Ycf34 from Prochlorococcus offers a binder an awkward mixture of chemistry. Its exposed strands carry backbone groups that need hydrogen-bond partners and greasy side chains that are best kept from water, while the helical region next door is polar and charged. A 94-residue minibinder has to accommodate all of this on one small fold.

The target sequence: MCICINCKWVDRCKTYHDVEKNHKVEHLTSYPDVNAKNPLIHVSLVEEKNGNVSIEWDVRSCSSFYEEIGRWSKIKPGIQVPA

The starting binder: SNLSPAQRKLFNFFDRMLKMVLGESDESLKDLINQDLDITKSQAKQVLDALEKRVLERGGKNAVKDGDRVTVTKNGRSLTVDKKNMSVDLRLPN

Backbone model:
Amino acid sequence: MCICINCKWVDRCKTYHDVEKNHKVEHLTSYPDVNAKNPLIHVSLVEEKNGNVSIEWDVRSCSSFYEEIGRWSKIKPGIQVPA
Amino acid sequence: SNLSPAQRKLFNFFDRMLKMVLGESDESLKDLINQDLDITKSQAKQVLDALEKRVLERGGKNAVKDGDRVTVTKNGRSLTVDKKNMSVDLRLPN
Repeated sequence: MCICINCKWVDRCKTYHDVEKNHKVEHLTSYPDVNAKNPLIHVSLVEEKNGNVSIEWDVRSCSSFYEEIGRWSKIKPGIQVPA
Repeated sequence: SNLSPAQRKLFNFFDRMLKMVLGESDESLKDLINQDLDITKSQAKQVLDALEKRVLERGGKNAVKDGDRVTVTKNGRSLTVDKKNMSVDLRLPN
């Protein structure tokens, strides 16, 4: 699970913008302007129900992280948080 | 020679990450999308075993193995292959 959904910068971050593309999720902005410092990209090989493996990647930690719990949901009220 | 085409695709993705750490590529990770792969857990473990060997070979003195984890660090970047948790971590400078 990506930490970015609870980050103040989620709707401005260039790194999260890339995460949105990789997860096929609608962008919160077309013009991200914040560079994340020292992001740790975590890539998991996860076994699915059908016995095959899927690749999932997200941001696990980041020196620019500024906790604002529920930030994504505040920007998109009533919409389910992306996986 | 024994990796299937699907296993080779996954290996090549991780090899691109390794090249980024070693300063041999500026490629973006934007081209790989979360997806269901046509490989089993056992086949994925084979890919990680091959990747571990590749990291040790290419990383030389910059690579450190600690049990099921191998890490190469160069130029403020790092790649860690964790065979126990079946994960790969990429640390970028900014």

All structures and binding changes here are computed predictions, not measurements. Each step applies mutations to the template, the best binder so far.

Step 1. Can I order F13L with R91L without worrying about losing binding?

Prediction: Yes, binding should hold steady. In the binder's first helix, Leu13 only grazes target Ile55, which Phe13 rests against. On the binder's fourth strand, Leu91 still touches target Asn38 and Leu40 but gives up arginine's hydrogen bonds to Asn38 and Ser61. The binder's tail loses backbone bonds too, so these links seem dispensable. The starting design remains the template.

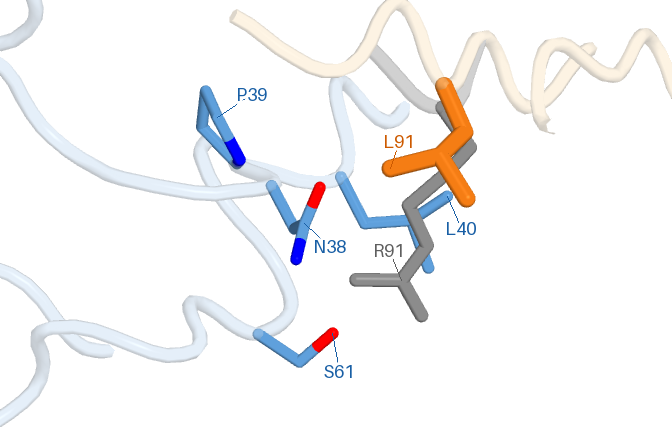
R91L beside target Asn38, Leu40 and Ser61, with the old side chain in gray, the new one in orange and target residues in blue. Dashes in these pictures mark polar contacts in a single prediction; only those that persist from model to model count as bonds in the text.

Step 2. What is the net effect on binding of L32E with L92F?

Prediction: No net effect. Binder Leu32 hardly reaches the target, whereas Glu32 lies against target Lys21 and Lys24. The charges are complementary, though exposure to water may blunt the attraction. Binder Phe92 keeps the backbone bond to target Pro39 but loses leucine's packing there. Neither mutation is kept.

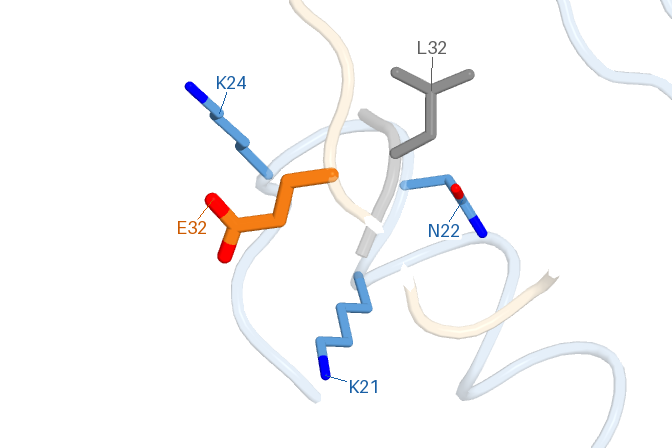
L32E near target Lys21, Asn22 and Lys24, with the old binder laid onto the new pose.

Step 3. Is D36S with R91K something I'd regret ordering?

Prediction: Not really; expected binding is unchanged. Binder Ser36 hydrogen-bonds to target Glu48, which the like-charged Asp36 only brushes. Binder Lys91 stays against target Leu40 but lacks arginine's hydrogen bonds. The changes may cancel, or each may matter little, and the template stays put.

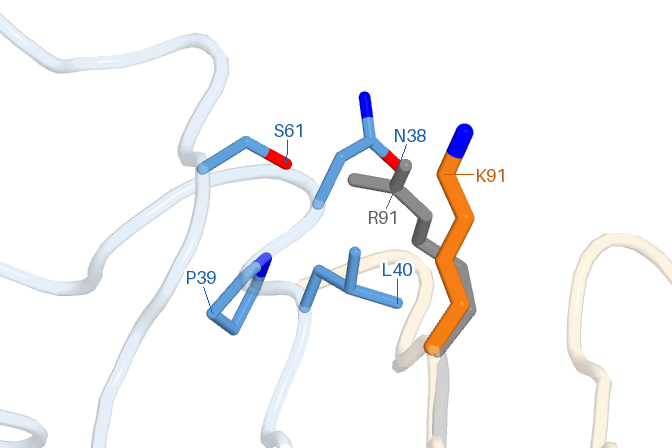
R91K beside target Asn38, Pro39, Leu40 and Ser61.

Step 4. How would binding shift if the binder took on N34H and Q35P?

Prediction: It would probably strengthen. Binder Asn34 hydrogen-bonds to target Asn22, His23 and Trp57, whereas His34 leans on target Ile55 and Trp57. Binder Pro35 trades glutamine's backbone bond with that same Ile55 for packing against it. Elsewhere, binder Leu29 engages target Asp18 and Asn22, and binder Lys41 forms a salt bridge with target Glu47. Proline may stiffen the loop in a useful shape, but the credit cannot be divided. Both mutations enter the template.

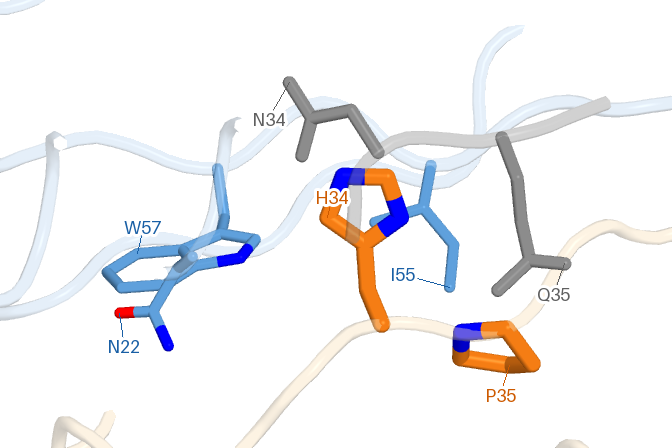
N34H and Q35P near target Asn22, Ile55 and Trp57, with the old binder laid onto the new pose.

Step 5. Could you tell me whether L32N with D89V improves affinity?

Prediction: No, modelled affinity drops sharply. Binder Asn32 touches target Lys21 but loses Leu32's backbone hydrogen bond to target Asn22, and neighboring loop residues let go of target Asp18. Binder Val89 sits against target Leu40 and His42, but its side chain cannot hydrogen-bond to the histidine as aspartate does. Either loss could be responsible, and both mutations are dropped.

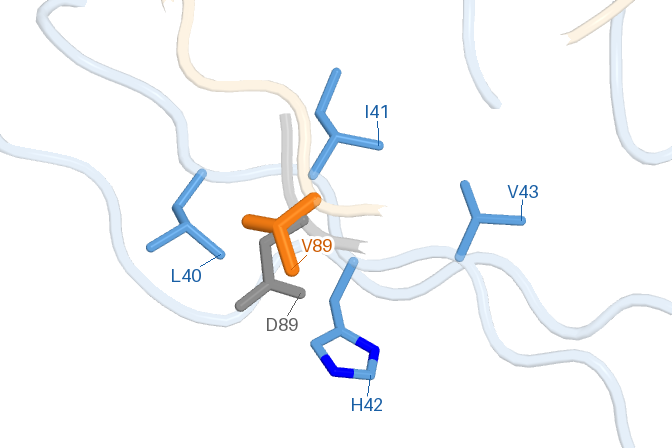
D89V beside target Leu40, Ile41, His42 and Val43.

Step 6. Can I order L29N with A44Y without putting binding at risk?

Prediction: No, binding likely drops. Binder Leu29 nestles against target Asp18, Ile41 and Trp57, while polar Asn29 finds no lasting contact. In the binder's second helix, Ala44 touches target Val53, and Tyr44 also reaches target Leu45 and Ile55. Its bulk may crowd out binder Leu10 and Phe14, which both lose hold of that leucine. The template is unchanged.

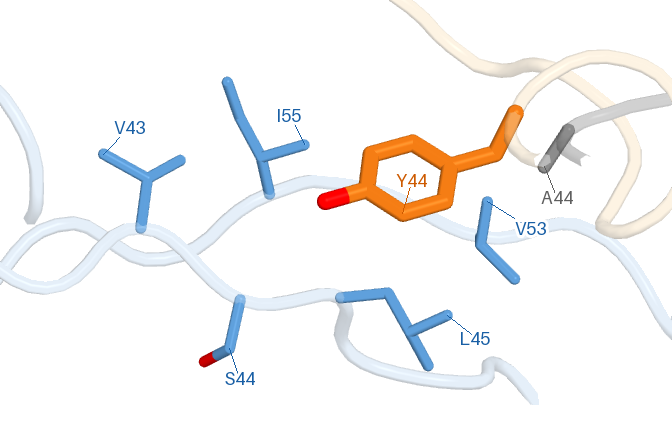
A44Y among target Val43, Leu45, Val53 and Ile55.

Step 7. What is the net effect of giving the template F13T and I39V?

Prediction: No net effect on binding. In this template, Phe13 only skims target Val43 and Ile55, so little seems to be lost when Thr13 falls out of contact. Binder Val39 gives up isoleucine's packing against target Val53 but preserves the backbone bond, which may be the more useful part. Neither is carried forward.

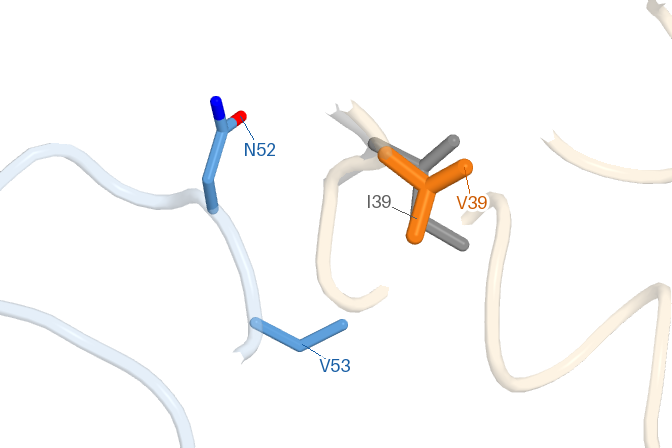
I39V beside target Asn52 and Val53.

Step 8. Would I regret ordering F14P with L32P?

Prediction: Probably; computed binding gets worse. Binder Pro14 loses phenylalanine's contacts with target Val43 and Leu45, and proline tends to disrupt a helix. Binder Pro32 loses the backbone bond to target Asn22, as does nearby binder Leu29. A distorted backbone at either site is a plausible cause, and the pair is set aside.

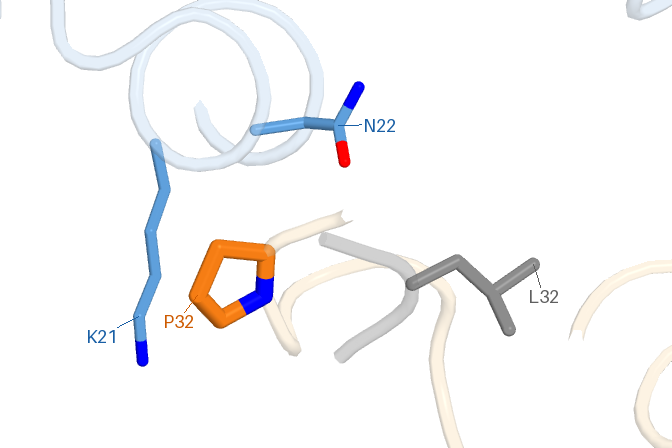
L32P near target Lys21 and Asn22, with the old binder laid onto the new pose.

Step 9. How would binding shift with I33K and H34N?

Prediction: It would probably not shift. Binder Ile33 is marginal to this interface, and Lys33 makes no stable contact. Binder Asn34 keeps histidine's packing against target Ile55 and Trp57 and adds hydrogen bonds to target Asn22 and Trp57. The salt bridge to target Glu47 disappears, perhaps offsetting any gain. The template keeps Ile33 and His34.

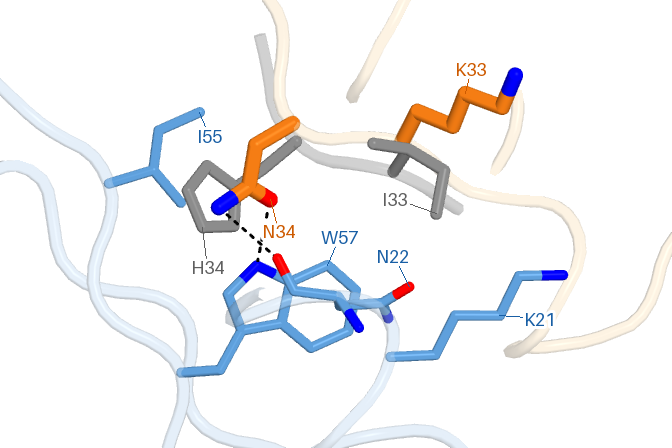
H34N and I33K near target Lys21, Asn22, Ile55 and Trp57.

Step 10. Does T40S with R91Q improve affinity for the target?

Prediction: No, expected affinity is steady. Binder position 40 sits at the fringe of target Gly51, Asn52 and Val53, with or without threonine's methyl group. Binder Gln91 loses the bond to target Ser61 but still touches target Leu40 and hydrogen-bonds to the target backbone at Asn38 and Pro39. A positive charge seems unnecessary here. The template stands.

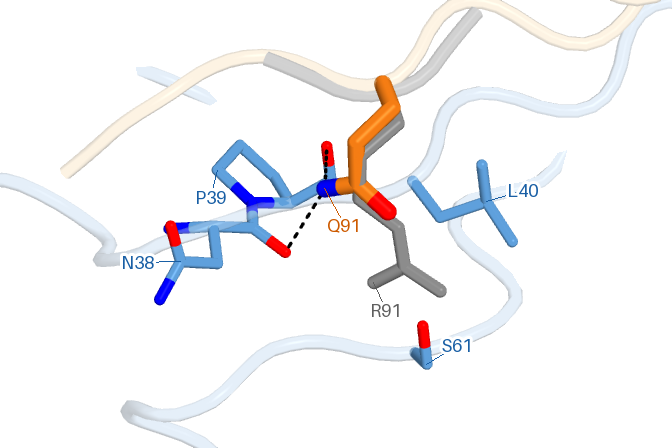
R91Q beside target Asn38, Pro39, Leu40 and Ser61.

Step 11. Can I order F14L with R91Q and expect to keep binding?

Prediction: Yes, binding should hold. Binder Gln91 behaves as before. Binder Leu14 falls short of target Val43 and Leu45, although binder Met17 now meets the valine and may compensate. Since Phe14's contacts can be spared, step 8 more likely reflects proline in the helix, the loop mutation, or both. Nothing is carried forward.

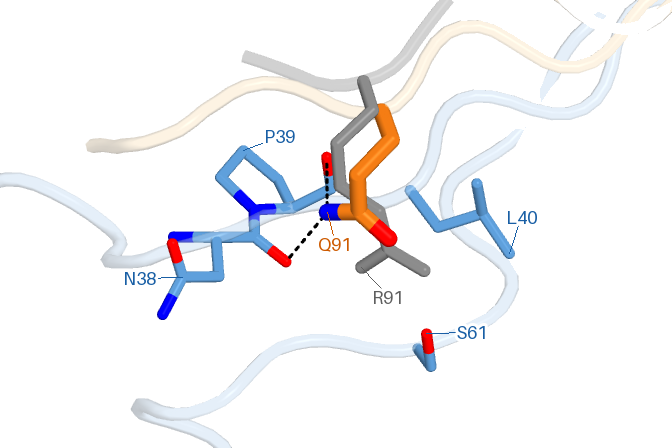
R91Q with target Asn38, Pro39, Leu40 and Ser61 around it.

Step 12. What is the net effect on binding of L29Y with D89L?

Prediction: A net loss. Binder Tyr29 retains only target Ile41 among leucine's partners, suggesting that the larger ring fits poorly. Binder Leu89 touches target Leu40, His42 and Arg60 but, like valine, forfeits the hydrogen bond to the histidine. Either mutation could be at fault, and neither is kept.

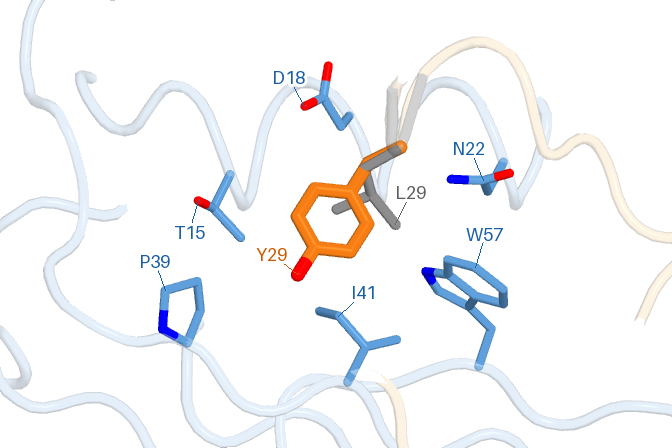
L29Y among target Asp18, Asn22, Ile41 and Trp57.

Step 13. Is L29S with N94Y an order I'd regret?

Prediction: Probably; modelled binding weakens. Binder Ser29 hydrogen-bonds to target Asp18 but no longer reaches target Ile41 and Trp57. At the binder's tip, position 94 scarcely meets the target as either asparagine or tyrosine, so the lost leucine packing is the likelier explanation. The template stays as it is.

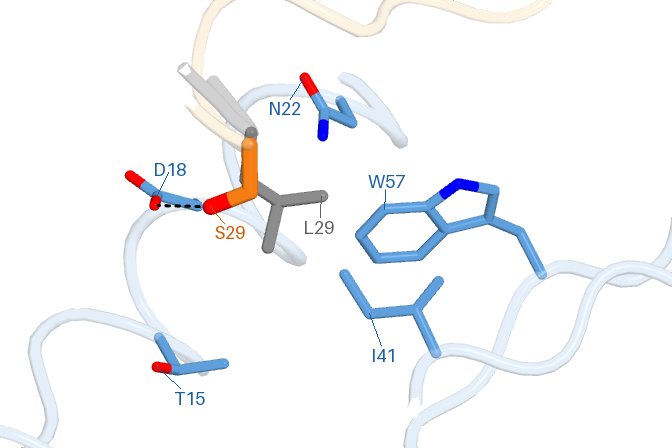
L29S among target Asp18, Asn22, Ile41 and Trp57.

Step 14. How would binding shift if the binder took on L10R and L29S?

Prediction: It would likely weaken. Binder Ser29 repeats its exchange of packing for a hydrogen bond. Binder Arg10 keeps leucine's contact with target Ile55 but loses target Leu45, and brings a charge to a greasy surface. The binder's loop also loosens around target Ile55 and Trp57. The pair is discarded, and the repeated loss adds to the suspicion of serine.

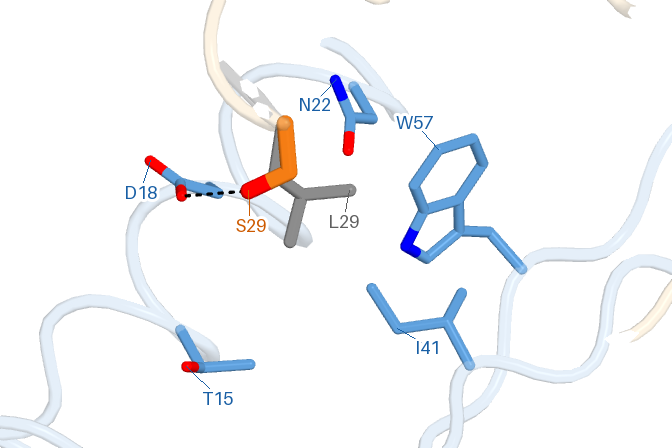
L29S near target Thr15, Asp18, Asn22, Ile41 and Trp57.

Step 15. Could you tell me whether H34N with K41P improves affinity?

Prediction: Yes, computed affinity improves. Where His34 simply packs, binder Asn34 hydrogen-bonds to target Asn22, Lys24, Ile55 and Trp57, tying the helical region to the strand. Binder Pro41 gives up lysine's salt bridge to target Glu47 and backbone bond to target Gly51, and rests against target Glu47 and Val53. Binder Asp36 gains a salt bridge with target Lys24.

Proline often suits the start of a helix, where this one sits. H34N brings no gain alongside I33K in step 9, which points to Pro41 or the combination, though neither mutation is tested alone. Both join the template.

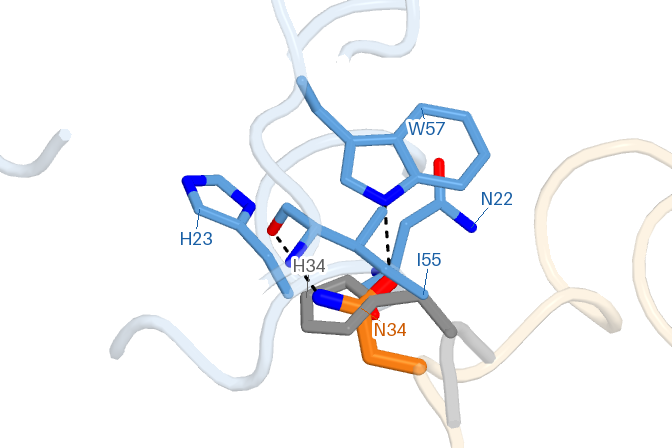
H34N among target Asn22, His23, Ile55 and Trp57.

Step 16. Can I order D38H with R91I without worrying about binding?

Prediction: Yes, binding should stay level. Binder His38 loses aspartate's hydrogen bond to target Asn52. Binder Ile91 loses arginine's bond to the backbone of target Asn38 but stays against target Leu40. Water may readily replace such peripheral bonds. The template is retained.

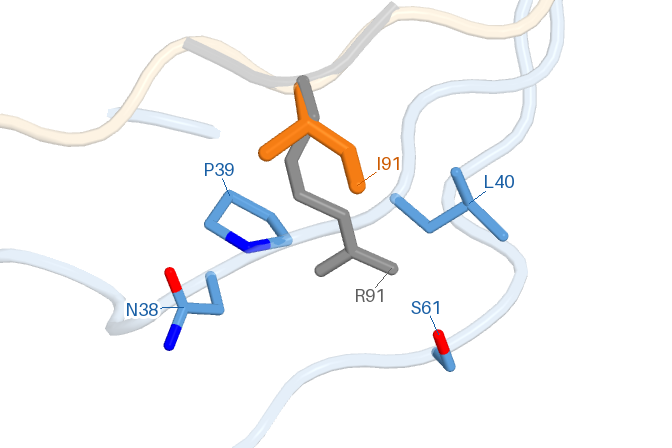
R91I beside target Asn38, Pro39, Leu40 and Ser61.

The best design is the one from step 15, which has a confidently modelled interface and is predicted to bind far better than the start. Position 34 has returned to asparagine, so the only net mutations are Q35P and K41P.

Its sequence: SNLSPAQRKLFNFFDRMLKMVLGESDESLKDLINPDLDITPSQAKQVLDALEKRVLERGGKNAVKDGDRVTVTKNGRSLTVDKKNMSVDLRLPN

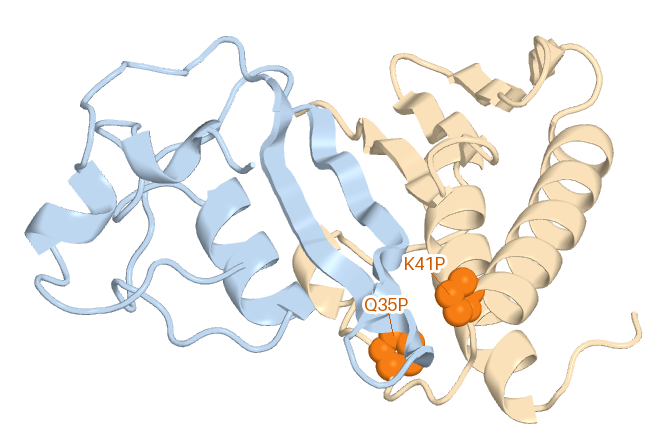
The final complex, with the target in pale blue, the binder in pale orange and the Q35P and K41P side chains as orange spheres.

So what does Ycf34 want? The predictions favor a binder that pairs with its strands and covers their nonpolar side chains. Binder Met86, Val88 and Leu90 bond backbone to backbone with target Leu45, Val43 and Ile41, as binder Ile39 does with target Val53. Hydrophobic residues on the binder's helices supply the cover, although positions 13 and 14 need not be aromatic.

Along the binder's loop and the start of its second helix, the favored arrangement has prolines at 35 and 41, a hydrogen-bonding asparagine at 34, and leucine at 29 against target Ile41 and Trp57. At binder position 89, the predictions lean toward aspartate, which can bond to target His42. Binder position 91 is permissive, and every side chain tried there still touches target Leu40.

Because the mutations come in pairs, the cautions are inferences. Predicted binding falls in every variant that replaces binder Leu29 or makes position 89 greasy. It also falls in variants with charge at binder position 10, proline at 14, bulk at 44, or a residue at 32 that breaks the loop's backbone bond to target Asn22.